Side-chain changes in a nanobody directed at a phage tail assembly protein

The target was a phage tail assembly protein from Aliarcobacter butzleri, or possibly one domain of it. The modelled site was mostly helical and took in the C-terminal end of the chain shown.

Target sequence: MNTTGSEKVKAYIGDMELEFETPLNVGGKEISKITLREPTVEDLEAVEHMESKLRQTYTIIANIGGFTVDEVRKFPSQVFMRLQEKVSPFLF

The binder was a 116-residue nanobody (VHH) with this starting sequence: QLQLVESGGGLVQAGGSMRLSCAASGSILRYILGWHRQAPGKQRELVAAIGILGAKYDDSVKGRFTISRDNTKNTVYLQMNSLKVEDTAVYYCARINYYTDEADYWGQGTQVTVSS

All structures and outcomes were computed predictions of the interface, and none was checked by experiment. Residues are numbered sequentially along each chain, not by an antibody scheme, and CDR1 to CDR3 are the binder's three variable loops.

1. Binder tyrosine 98, in CDR3, was changed to arginine. The tyrosine lay against target Lys53, Ser88, Leu91 and Phe92, and hydrogen-bonded to Gln56 and, through its backbone, to Lys53. The change destabilized the predicted complex and was dropped. No reliable pose emerged; a flexible, charged side chain probably substituted poorly for a ring on this partly nonpolar surface.

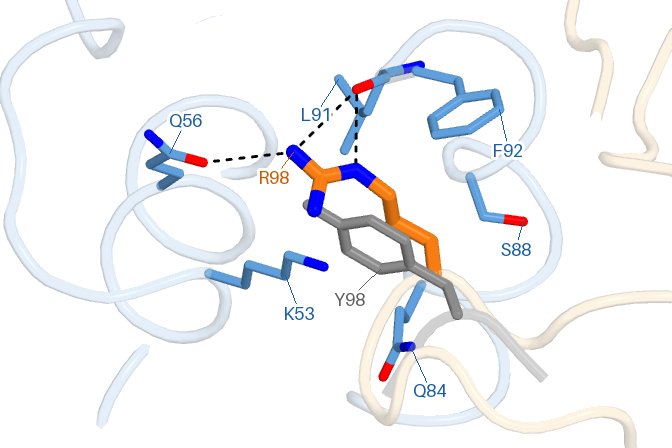
Tyrosine 98 to arginine, with the old side chain in gray, the new one in orange and target residues, including Lys53, Leu91 and Phe92, in blue. These views use one predicted model apiece and draw its polar contacts as dashes; the discussion ignores those that don't recur across predictions.

2. Binder tyrosine 98, with the same contacts, was changed to phenylalanine. Predicted affinity stayed about level, and the tyrosine was retained. Phenylalanine kept the packing and the backbone bond but lost the bond to target Gln56, suggesting that the ring mattered more than its hydroxyl.

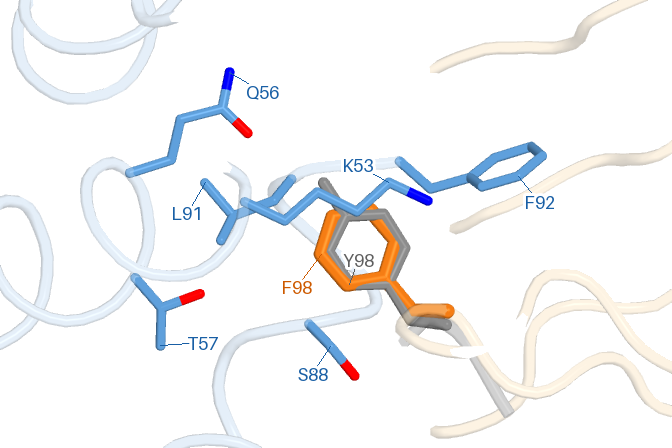
Tyrosine 98 to phenylalanine, beside target Lys53, Gln56, Leu91 and Phe92.

3. Binder arginine 30, in CDR1, was changed to glycine. The arginine touched target Met16 and sat near the like charge of Lys86. The change loosened predicted binding and was discarded. The binder could not be placed with confidence, and lost packing or added loop flexibility may have outweighed any relief of repulsion.

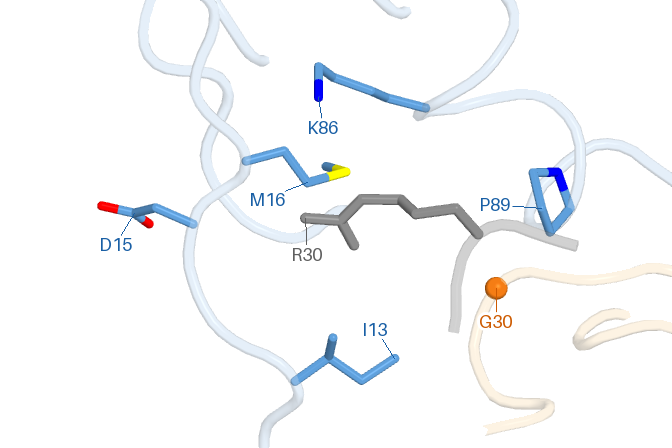
Arginine 30 to glycine, near target Asp15, Met16 and Lys86.

4. Binder tyrosine 99, in CDR3, was changed to threonine. The tyrosine contacted target Lys53, Thr57, Gln84 and Ser88, with a hydrogen bond to Thr57. The modelled complex became less stable, so the tyrosine stayed. There was no dependable pose to inspect, but threonine was probably too short to span the same residues.

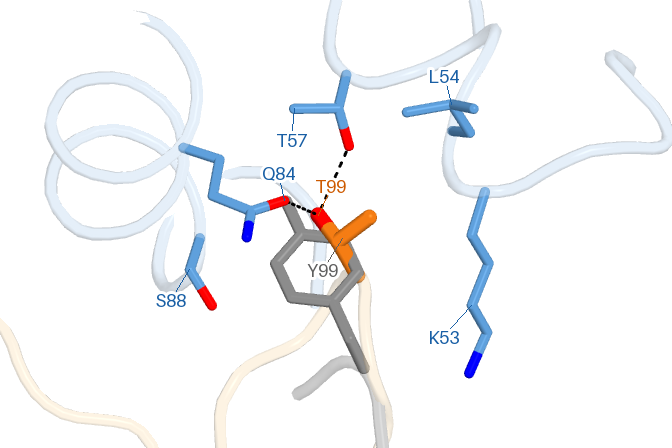
Tyrosine 99 to threonine, among target Lys53, Thr57, Gln84 and Ser88.

5. Binder isoleucine 52, in CDR2, was changed to leucine. The isoleucine rested on target Ile13, Pro89 and Phe90 and shared a backbone-to-backbone hydrogen bond with Pro89. Computed affinity moved downward, and the starting design remained the running best. The binding geometry was uncertain, so no contacts could explain the cost of this small shift in branching.

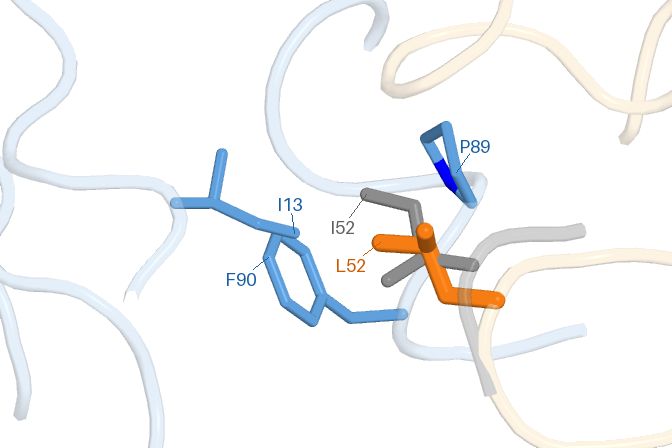
Isoleucine 52 to leucine, beside target Ile13, Pro89 and Phe90.

6. Binder glycine 54, in CDR2, which only grazed target Phe92, was changed to asparagine. The change tightened predicted binding and was carried forward. Asn54 hydrogen-bonded to the backbone of target Phe92, and binder Arg30 gained a bond to the backbone of target Asp15. The new amide probably helped anchor the end of the target chain.

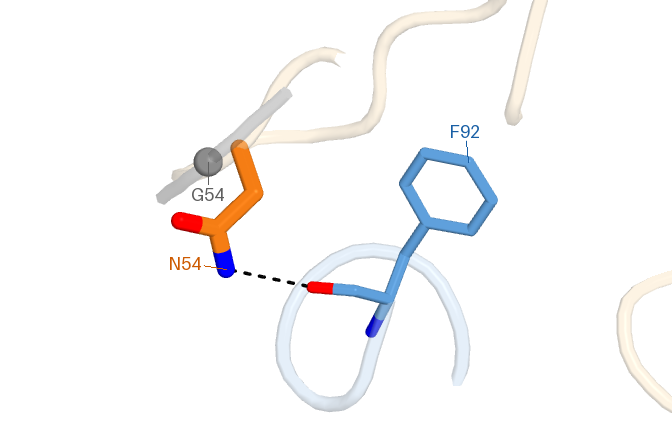
Glycine 54 to asparagine, next to target Phe92.

7. Binder isoleucine 96, in CDR3, which had no consistent contact with the target, was changed to tryptophan. This greatly stabilized the predicted complex, and the variant became the running best. Trp96 packed against target Phe92, so the large indole ring apparently reached nonpolar surface that isoleucine could not.

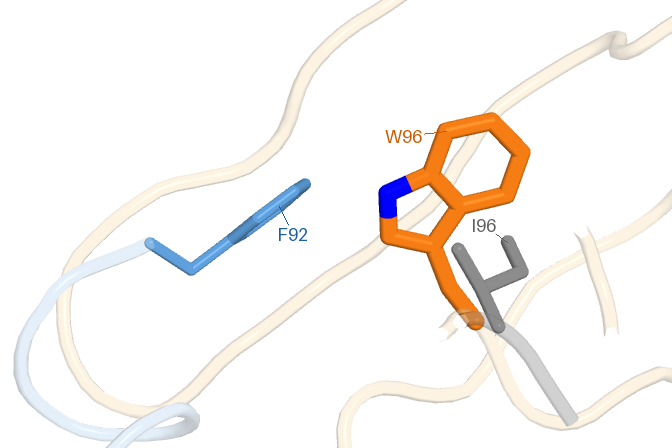
Isoleucine 96 to tryptophan, next to target Phe92.

8. Binder glycine 51, in CDR2, was changed to threonine. The glycine made only glancing contact with target Pro89 and Phe92. Predicted affinity fell sharply, and the glycine was kept. Thr51 pressed on both target residues, but binder Ile52 lost its packing and backbone bond with target Pro89. The added bulk seemed to push the loop away.

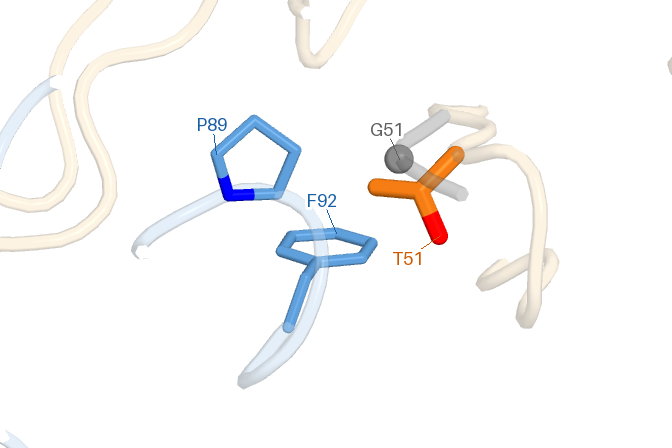
Glycine 51 to threonine, beside target Pro89 and Phe92.

9. Binder tyrosine 99 was changed to phenylalanine. In the running best, the tyrosine had its earlier contacts plus a hydrogen bond to the backbone of target Gln84. The change loosened modelled binding and was set aside. Phe99 made neither hydrogen bond and lay against target Leu54, Thr57, Phe80 and Gln84, suggesting that the hydroxyl had helped position the ring.

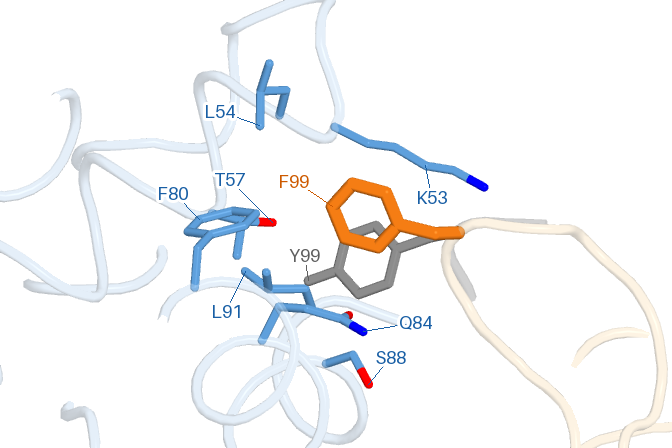
Tyrosine 99 to phenylalanine, among target Leu54, Thr57, Phe80 and Gln84.

10. Binder tyrosine 99, with the same packing and both hydrogen bonds, was changed to threonine, now alongside binder Asn54 and Trp96. The predicted complex was strongly destabilized, and the running best stood. Thr99 touched and hydrogen-bonded to target Gln84 alone. A hydroxyl evidently could not do the job without the ring's reach.

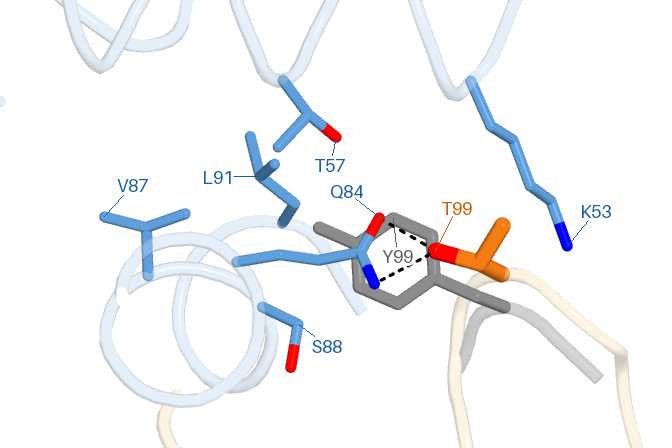
Tyrosine 99 to threonine, near target Thr57, Gln84 and Ser88.

11. Binder isoleucine 32, in CDR1, which sat against target Ser88, Pro89 and Phe92, was changed to phenylalanine. Computed affinity dropped steeply, and the change was rejected. No trustworthy pose was obtained; the rigid ring may have been too large for the space.

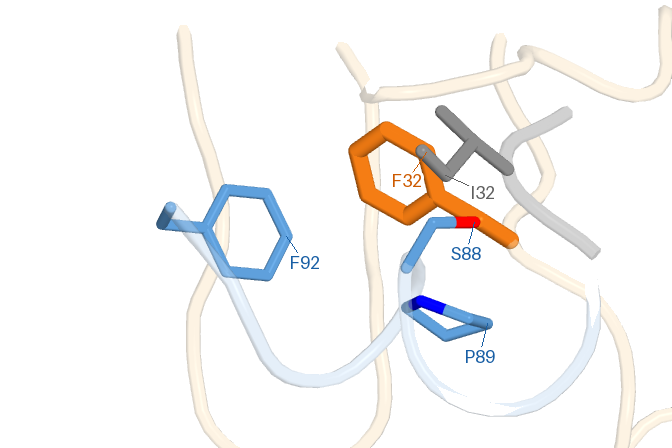
Isoleucine 32 to phenylalanine, beside target Ser88, Pro89 and Phe92.

12. Binder asparagine 97, in CDR3, which made no lasting contact with the target, was changed to aspartate. The change weakened predicted binding and was not kept. Asp97 likewise had no regular partner on the target, so the contacts did not explain the result.

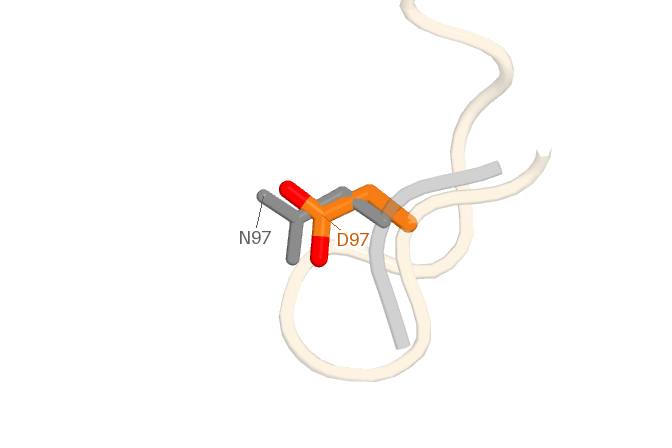
Asparagine 97 to aspartate, with no target residue near enough to be drawn.

13. Binder isoleucine 52 was changed to leucine, this time with binder Asn54 and Trp96 present. The isoleucine still touched target Ile13, Pro89 and Phe90 and held its backbone bond to Pro89. The change stabilized the modelled complex and entered the running best. Leu52 kept those contacts, while binder Arg30 gained a salt bridge to target Glu85 and binder Leu53 met target Phe90. Given round 5, leucine may have improved the seating only once the interface was anchored elsewhere.

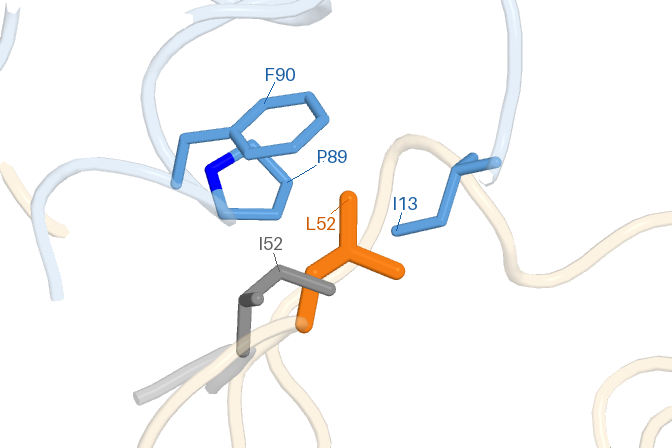
Isoleucine 52 to leucine, with target Ile13, Pro89 and Phe90.

14. Binder tyrosine 99 was changed to phenylalanine in the design carrying Leu52. The tyrosine contacted target Lys53, Thr57, Gln84 and Ser88 and hydrogen-bonded to Thr57. Predicted affinity moved downward, and the tyrosine remained. Phe99 picked up target Leu54 and Phe80 but lost Ser88 and the hydrogen bond, and the salt bridge from binder Arg30 disappeared. The extra nonpolar contact apparently did not repay these losses.

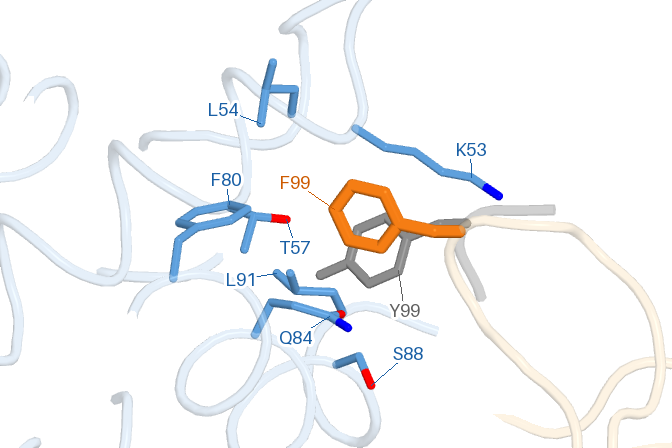
Tyrosine 99 to phenylalanine, with target Lys53, Leu54, Thr57, Phe80 and Gln84.

15. Binder isoleucine 32, now touching target Pro89 and Phe92, was changed to phenylalanine in the same running best. The change greatly loosened predicted binding and was dropped. As in round 11, the binder had no reliable placement, which was consistent with crowding.

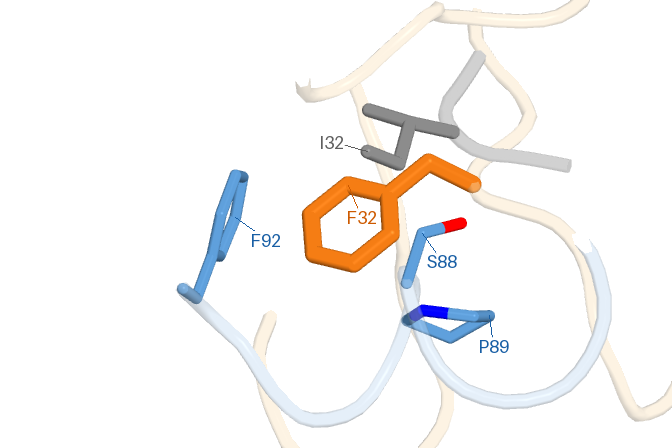
Isoleucine 32 to phenylalanine, near target Ser88, Pro89 and Phe92.

16. Binder isoleucine 32, with those same contacts, was changed to methionine. The computed complex was much less stable, and the isoleucine was retained. The pose was again uncertain. Since both a flexible and an aromatic replacement fared badly, the position probably depended on a compact, branched shape as well as nonpolar character.

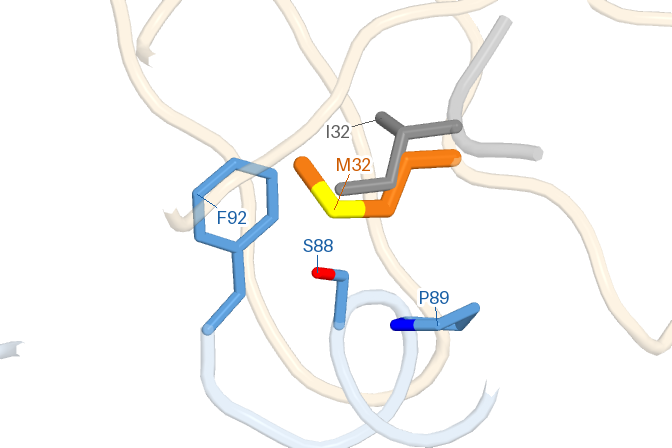
Isoleucine 32 to methionine, near target Ser88, Pro89 and Phe92.

The best design overall came from round 13 and combined glycine 54 to asparagine, isoleucine 96 to tryptophan and isoleucine 52 to leucine. It ranked far above the start in predicted binding, and its interface was modelled with moderate confidence.

Final sequence: QLQLVESGGGLVQAGGSMRLSCAASGSILRYILGWHRQAPGKQRELVAAIGLLNAKYDDSVKGRFTISRDNTKNTVYLQMNSLKVEDTAVYYCARWNYYTDEADYWGQGTQVTVSS

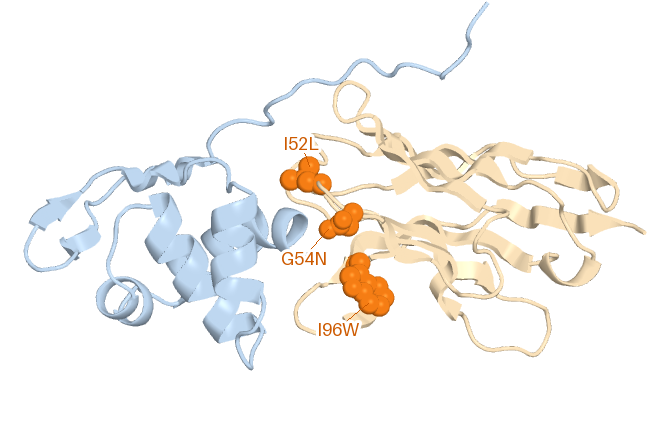
The whole final complex, with the target in pale blue, the binder in pale orange and side chains that differ from the start as orange spheres.

The predictions favored a binder that enclosed the target's nonpolar C-terminal end, from Pro89 to Phe92. On the binder, this meant compact isoleucine at 32, a large aromatic at 96, asparagine at 54 to bond with the target backbone, and glycine at 51 to leave room. Leucine at 52 was preferred only after Asn54 and Trp96 were in place. Position 98 needed an aromatic ring, with or without a hydroxyl, whereas 99 needed both. Binder Arg30 and Asp101 formed salt bridges with target Glu85 and Lys53, respectively, although Asp101 was never varied. The predictions disfavored glycine at 30, phenylalanine or methionine at 32, threonine at 51, aspartate at 97, arginine at 98, and phenylalanine or threonine at 99.